Q: The target is the bacterial sulfur relay protein DsrC: MQKVIAGYTVDVTQEGYLVNQSQWNKDIASEIAKELGIEDLTPGHWKVIEFLQKDFAETGKIPTIRRVNKVGNIGTQELYALFPEGPLLKATKIGGLSKPVSCV

The starting design is a 93-residue minibinder: SLEKSVMKILKKPSKKMKKFLIEVYGNSDEEADKEIKALEAIIYNHAKAKVKSGKPEELLKEVEKQAEEVLVKYAKELTESPEAFEKFRKIMQ

Predicted complex (target, then binder):
């Protein structure tokens, strides 16, 4: 389905995940973040988002929290501070990636 | 003491979660303890954010609710399969 996010027309799933990752940009990310209760994306947020995007490009998969801890060097407490109440769900949606395999 | 009451509420869920991390994911005792400490802090901070009154009894009730919600959501984002999540559910019973 089509949706307008940050003034851009994009293709999303019923749950609002980008279908076409080439449509992603930082303005779209910021608007999705606001919808999820994150008013501003700080450098800490971008560190997480960029790790997930890089790891996905290399592996084809969304990492688990364990992989984010060990490979991304990003602690569990830091993840929940940045993205409360389900950090990988929020961070992958903001980053324009597919829904996590764990399927919250 | 409020902190002792919070830790009493978290004692049983934390022990069960540590068992899951060691037995299913092969964490060392030290790795599991570090993750449990982080999860306890997360539970407490989420509960504090939801209880604006400052009343200890309301905070303790919210800690109990958050312990369940945080650990379930964490396990869903930790596990790679329905089988692993089912082991989590059985351990937490």
């Amino acid at each position: 389905m089509q949706k307008v996010i940050a003034g851009y027309t994009v293709d999303v799933t019923q749950e609002g995940y980008l279908v076409n990752q080439s449509q992603w940009n930082k303005d779209i990310a910021s608007e999705i973040a606001k919808e999820l209760g994150i008013e501003d994306l700080t450098p800490g947020h971008w560190k997480v988002i960029e790790f997930l995007q890089k790891d996905f490009a290399e592996t084809g998969k969304i990492p688990t929290i364990r992989r984010v801890n060990k490979v991304g060097n990003i602690g569990t407490q830091e993840l929940y501070a940045l993205f409360p109440e389900g950090p990988l769900l929020k961070a992958t949606k903001i980053g324009g990636l597919s829904k996590p395999v764990s399927c919250v | 003491s409020l902190e002792k009451s919070v830790m009493k509420i978290l004692k049983k869920p934390s022990k069960k979660m540590k068992k899951f991390l060691i037995e299913v994911y092969g964490n060392s005792d030290e790795e599991a303890d570090k993750e449990i400490k982080a999860l306890e802090a997360i539970i407490y901070n989420h509960a504090k954010a939801k209880v604006k009154s400052g009343k200890p009894e309301e905070l303790l009730k919210e800690v109990e609710k958050q312990a369940e919600e945080v650990l379930v959501k964490y396990a869903k984002e930790l596990t790679e399969s329905p089988e692993a999540f089912e082991k989590f559910r059985k351990i937490m019973q």

Where do they meet?

A: Every structure and outcome here is computed; none comes from a measurement. The site includes DsrC's helical residues Ile65, Arg66, Thr76, Gln77, Tyr80, Leu88 and Leu89, along with loop residues Thr64, Pro84, Glu85, Gly86 and Ser102. The binder faces it mainly with helices 2 and 3. Each variant is compared with the parent, the best design so far.

Q: Binder His46, in helix 2, rests against target Pro84 and Glu85. What does H46F do?

A: The calculation disfavors it, and the binder has no reliable placement. Phenylalanine keeps a ring but lacks histidine's polar nitrogens, which may suit this acidic loop.

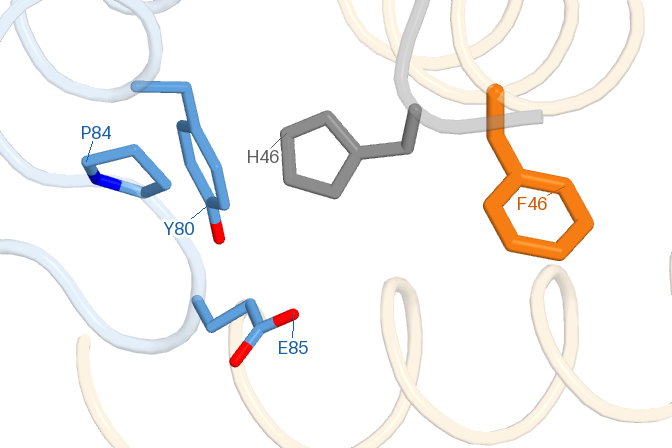
H46F is shown with the old side chain gray, the new one orange, and target Tyr80, Pro84 and Glu85 blue. These views use one predicted model apiece and draw its polar contacts as dashes; the text goes by what most predictions agree on, which may be fewer bonds.

Q: What about A38L+E77D? Binder Ala38 grazes target Gln77. Glu77, in helix 3, lies against target Ile65, Gly86 and Leu88 and hydrogen-bonds to the backbone of Ile65, Leu88 and Leu89.

A: Predicted affinity falls sharply, with no convincing complex. Aspartate may be too short to reach the Leu88 and Leu89 backbone, though the bulkier leucine could also contribute.

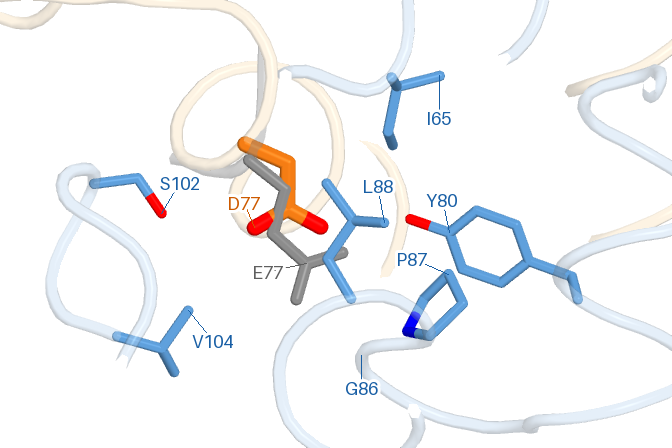
E77D is overlaid on the parent's pose near target Ile65, Gly86 and Leu88.

Q: Binder Glu35, in helix 2, hydrogen-bonds to target Thr76, while Leu78, in helix 3, brushes target Thr64 and Arg66. How does E35K+L78E fare?

A: It comes out far behind in the prediction, and its position is uncertain. A lysine near target Arg66 may be repelled, but the substitutions cannot be judged separately.

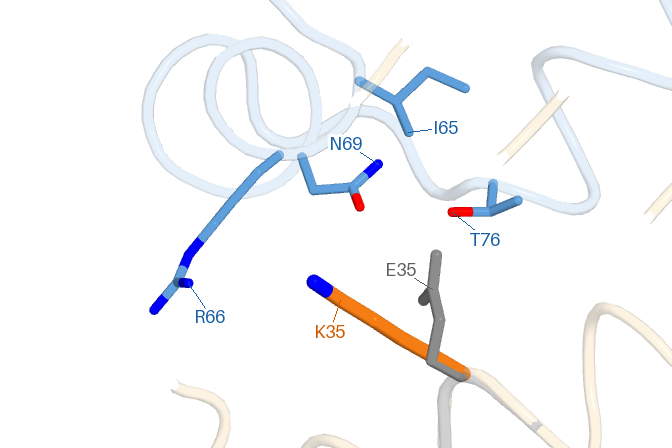
E35K is placed on the parent's pose beside target Arg66, Asn69 and Thr76.

Q: E80W changes a binder loop residue that leans on target Thr64. What follows?

A: A much weaker binder is expected. No clear binding mode emerges, perhaps because the large indole fits poorly where a flexible, charged side chain sat.

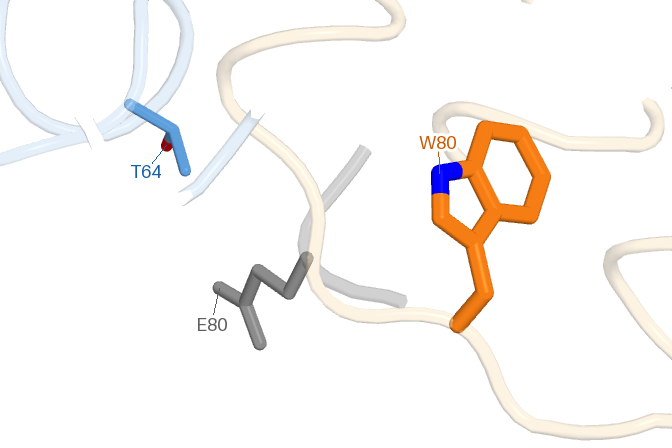
E80W is superimposed on the parent's pose next to target Thr64.

Q: And K76A+E77L? Binder Lys76 hydrogen-bonds through its backbone to target Ser102, and Glu77 reaches the backbone of target Leu88 and Leu89.

A: The pair is predicted to be very harmful, leaving no dependable pose. Alanine retains a backbone, whereas leucine's side chain cannot accept hydrogen bonds, so E77L is the likelier, though unproven, cause.

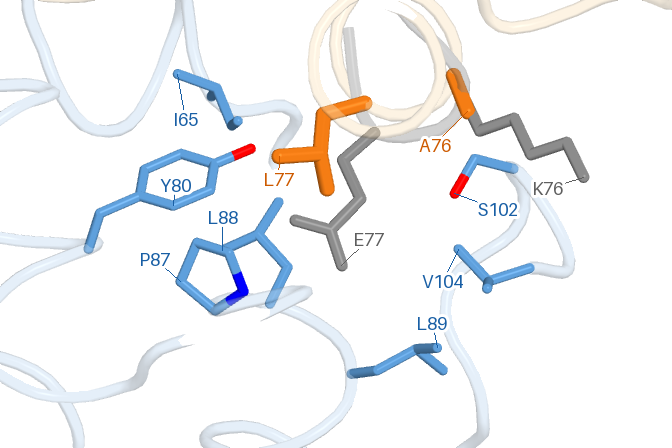
K76A+E77L is overlaid on the parent's pose near target Ile65, Leu88, Leu89 and Ser102.

Q: Binder Tyr74, in helix 3, covers target Ile65 and Thr76. What happens with Y74T?

A: It is strongly disfavored by the calculation, which cannot settle on a complex. Threonine is probably too small to fill the ring's space.

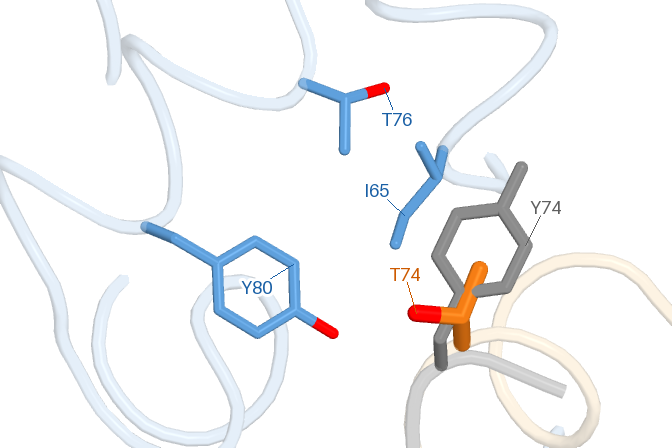
Y74T appears on the parent's pose with target Ile65, Thr76 and Tyr80.

Q: E77V+E80H replaces the binder glutamates that touch target Ile65 and Thr64, respectively. What is the result?

A: Predicted affinity drops steeply, and the docking becomes unreliable. Valine cannot reproduce Glu77's side-chain hydrogen bonds, though histidine may carry its own cost.

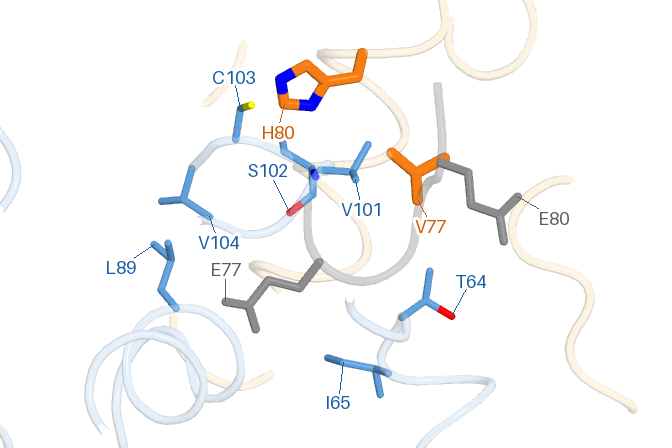
E77V+E80H is laid over the parent's pose near target Thr64, Ile65 and Leu89.

Q: Binder Tyr25, in helix 1, touches target Arg66 and makes a backbone hydrogen bond to it. What about Y25F+E77K, which also changes the glutamate beside target Leu88?

A: This variant lands far behind in the prediction, without a trustworthy pose. Y25F only removes a hydroxyl, so suspicion falls on the lysine, whose charge would suit backbone NH groups poorly.

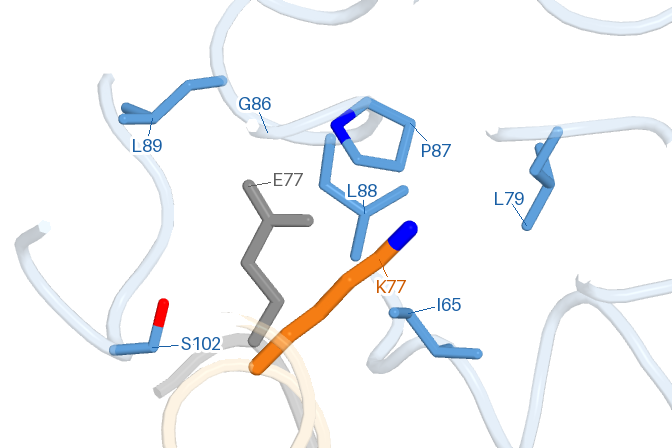
E77K is set on the parent's pose among target Ile65, Gly86, Leu88 and Leu89.

Q: Binder Asn27, in a loop, skims target Arg66, and Ile42, in helix 2, contacts target Thr76, Gln77 and Tyr80. What does N27P+I42V do?

A: It is strongly favored by the calculation and becomes the parent. Val42 keeps target Gln77 and Tyr80, Pro27 makes no lasting contact, and binder Tyr25 loses its backbone hydrogen bond. These contacts do not explain the gain. Proline might stiffen the loop, or valine might let the helix seat better.

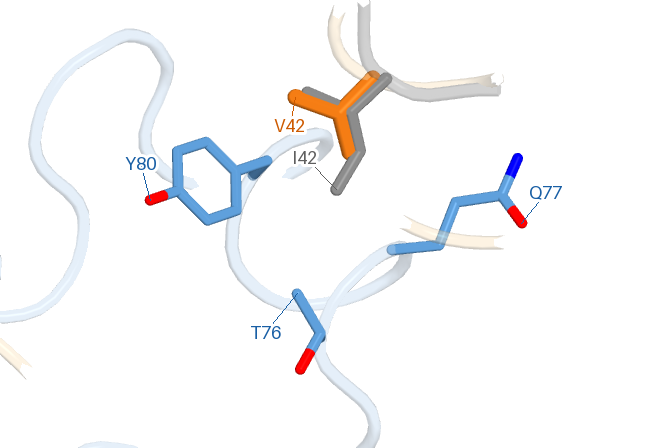
I42V is shown with target Thr76, Gln77 and Tyr80.

Q: In this parent, Tyr25 still lies against target Arg66. How does Y25E compare?

A: Predicted affinity falls a long way. Glu25 touches Arg66 and even forms a salt bridge with it, but that apparently does not make up for losing the aromatic ring.

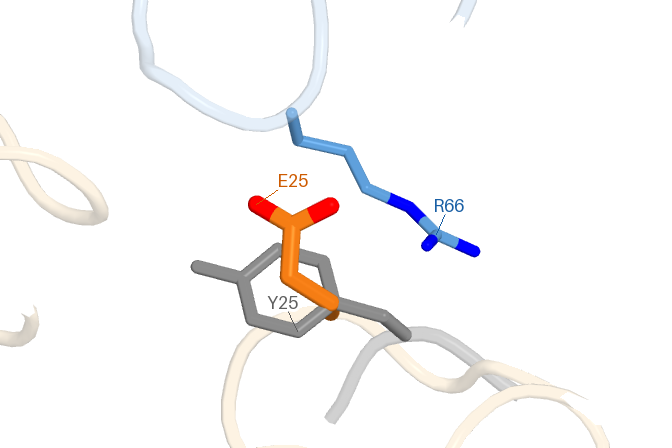
Y25E is shown beside target Arg66.

Q: Binder Lys73, in helix 3, only just reaches target Tyr80 and Glu85. And K73V?

A: It is expected to bind much more weakly. Val73 grazes target Tyr80 and Gly86. Binder Glu35 loses its packing against target Thr76, and His46 loses both target Tyr80 and a hydrogen bond to the Glu85 backbone. A beta-branched residue may disturb how the helices sit.

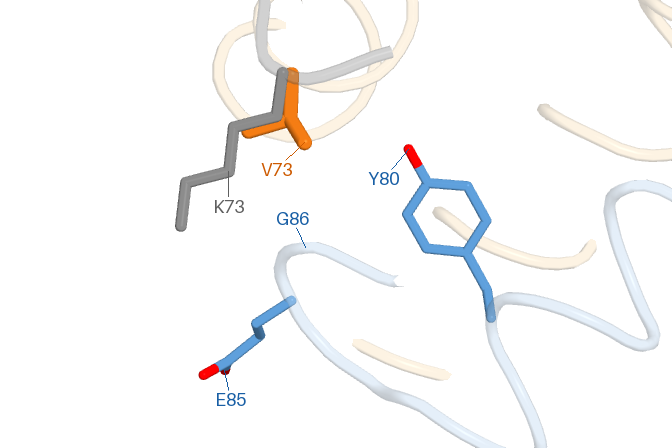
K73V appears with target Tyr80, Glu85 and Gly86.

Q: Binder Tyr74 now contacts target Ile65, Thr76 and Tyr80. What comes of Y74W?

A: The prediction puts it far behind, with no well-defined complex. Taken with threonine's result, this suggests a space sized for tyrosine.

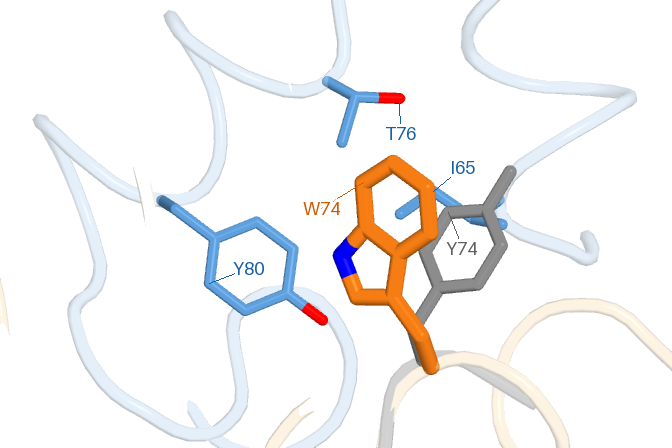
Y74W is overlaid on the parent's pose against target Ile65, Thr76 and Tyr80.

Q: E35R+L78I alters the binder's hydrogen bond partner for target Thr76 and a leucine now resting on target Arg66. How does it do?

A: It is predicted to be highly harmful, and the binder's placement is unresolved. As with lysine, positive charge at position 35 may be unwelcome, but both variants also change Leu78.

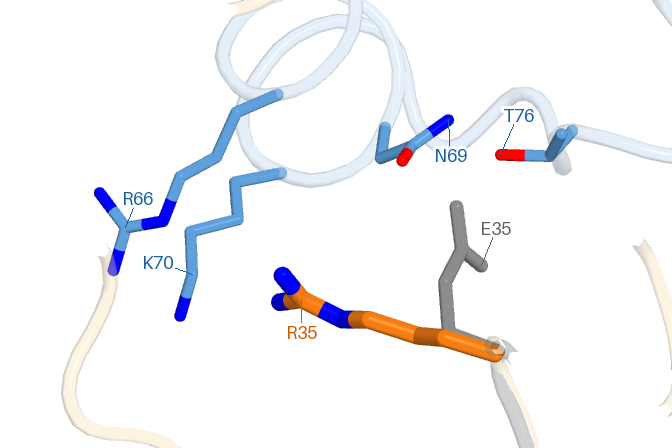
E35R is placed on the parent's pose near target Arg66, Lys70 and Thr76.

Q: What if the binder tyrosine against target Arg66 becomes aspartate, Y25D?

A: The calculation heavily disfavors it. Asp25 hardly reaches Arg66, which instead bonds to the backbone of binder Leu21 and Val24 and forms a salt bridge with Glu35. Glu35 leaves target Thr76, so the ring may help keep this region organized.

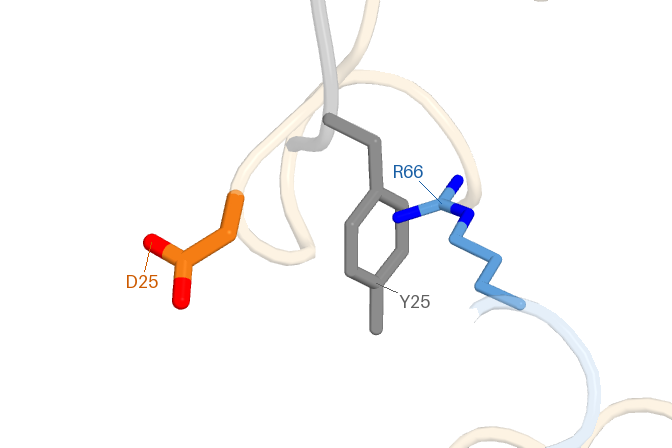
Y25D is drawn next to target Arg66.

Q: Binder Glu77 nestles against target Ile65 and Gly86 through Leu88, with its hydrogen bonds to the backbone intact. What about E77N alone?

A: Predicted affinity falls greatly. Asn77 still touches Ile65 and Leu88, but the hydrogen bonds are gone. This isolates position 77 and suggests that glutamate's reach, charge or both matter.

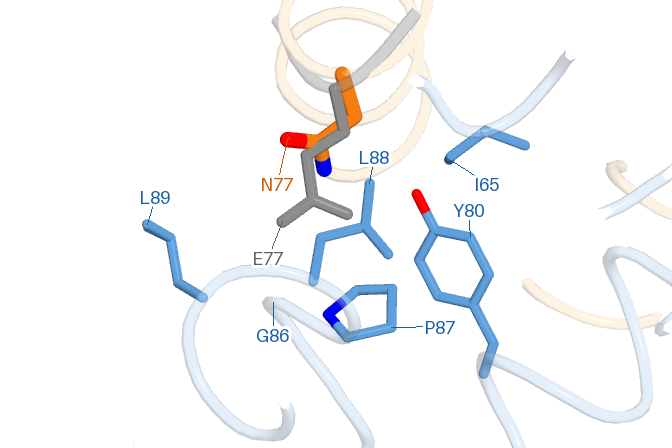
E77N is shown among target Ile65, Gly86, Pro87, Leu88 and Leu89.

Q: Binder His46 now touches target Tyr80, Pro84 and Glu85 and hydrogen-bonds to the Glu85 backbone. How does H46F fare in this parent?

A: It comes out far behind in the prediction. Phe46 keeps Tyr80 and Pro84 but loses Glu85, plausibly because its ring cannot donate that hydrogen bond. Binder Glu77 also loses its bond to target Leu89, and Glu35 its packing against target Thr76.

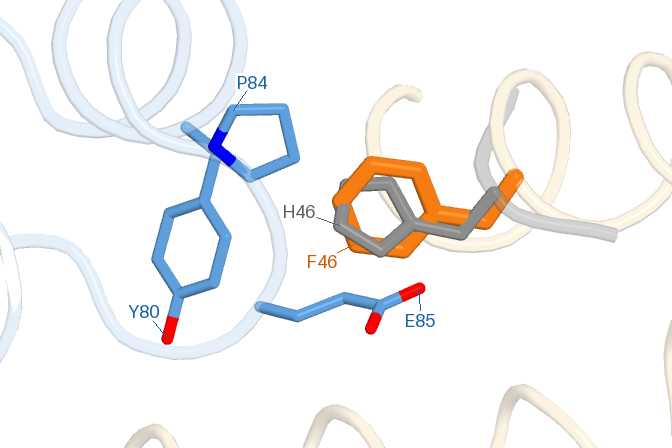
H46F is drawn with target Tyr80, Pro84 and Glu85.

Q: And V42S+L78V? Binder Val42 meets target Gln77 and Tyr80, and Leu78 meets target Arg66.

A: A far weaker binder is expected, and no credible pose remains. Both substitutions remove nonpolar surface and favor helices only weakly, so either could be responsible.

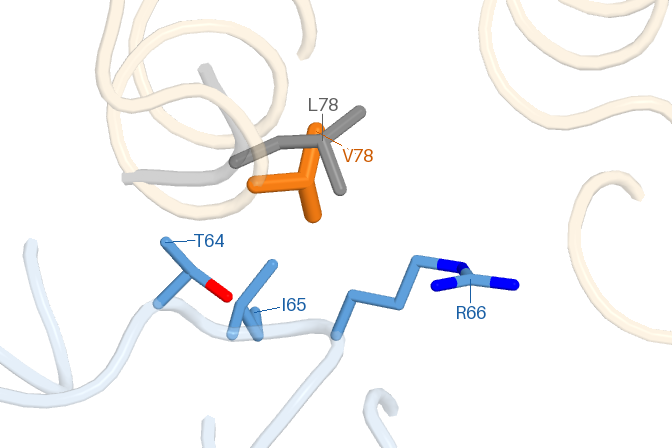
L78V is superimposed on the parent's pose near target Thr64, Ile65 and Arg66.

Q: Binder Tyr25 leans on target Arg66, while Pro27 has no consistent partner. What does Y25E+P27Y give?

A: Predicted affinity rises, and this becomes the parent. Tyr27 now lies against Arg66, while Glu25 hydrogen-bonds to it through its backbone. Since Y25E alone is strongly disfavored in the same parent, Tyr27 appears to compensate, probably by giving the arginine another ring to rest on. Whether Glu25 itself helps is unknown.

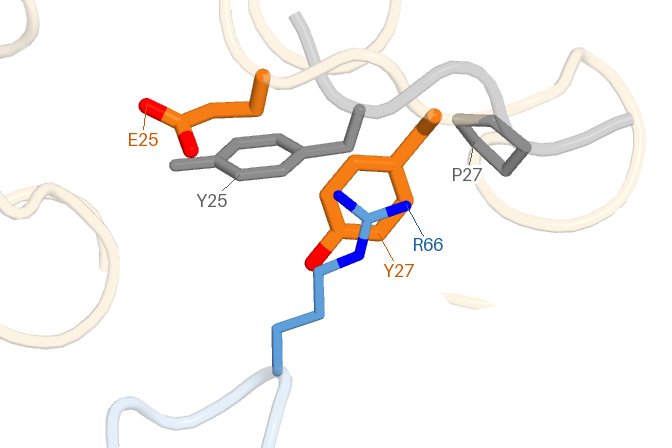
Y25E+P27Y is shown around target Arg66.

Q: Binder Lys73 still only skims target Tyr80 and Glu85. What about K73Q?

A: It comes out ahead in the prediction and is kept. Gln73 packs against target Gly86, binder Val70 gains contact with target Tyr80, and binder Ala41 loses target Gln77. Unlike valine, glutamine is long and comfortable in a helix, and it may fit this loop more closely than lysine.

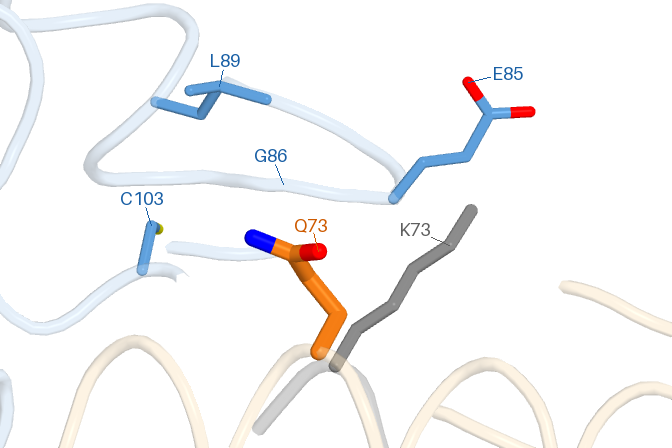
K73Q appears with target Glu85, Gly86, Leu89 and Cys103.

Q: Which design is best overall?

A: The one carrying Y25E+N27Y+I42V+K73Q relative to the start. It is far ahead of that design in the prediction, with a confidently modelled interface. Its sequence is: SLEKSVMKILKKPSKKMKKFLIEVEGYSDEEADKEIKALEAVIYNHAKAKVKSGKPEELLKEVEKQAEEVLVQYAKELTESPEAFEKFRKIMQ

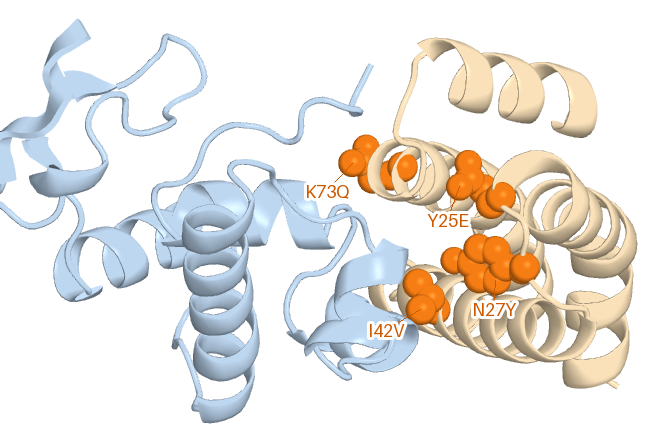
The whole complex shows the target in pale blue, the binder in pale orange, and side chains differing from the start as orange spheres.

Q: So what does DsrC want from a binder?

A: The predictions favor glutamate at binder position 77, reaching the backbone of target Leu88 and Leu89, and tyrosine at 74, covering target Ile65 and Thr76. They favor histidine at 46, which both packs and hydrogen-bonds around target Glu85, and an aromatic ring against target Arg66, supplied from position 25 or 27. Glutamine is preferred at 73.

Support for binder Glu35, Val42 and Leu78 is less direct, because those positions change only in pairs, but it points to an acid near target Thr76 and aliphatic side chains against target Tyr80 and Arg66. The best model also has salt bridges from binder Glu31 to target Arg66 and Lys70, and from binder Lys50 to target Glu85, which no variant probes.

The predictions argue against replacing Glu77, shrinking or enlarging Tyr74, and placing phenylalanine at 46, valine at 73 or tryptophan at 80. They also disfavor trading the ring beside target Arg66 for an acid unless another ring takes its place.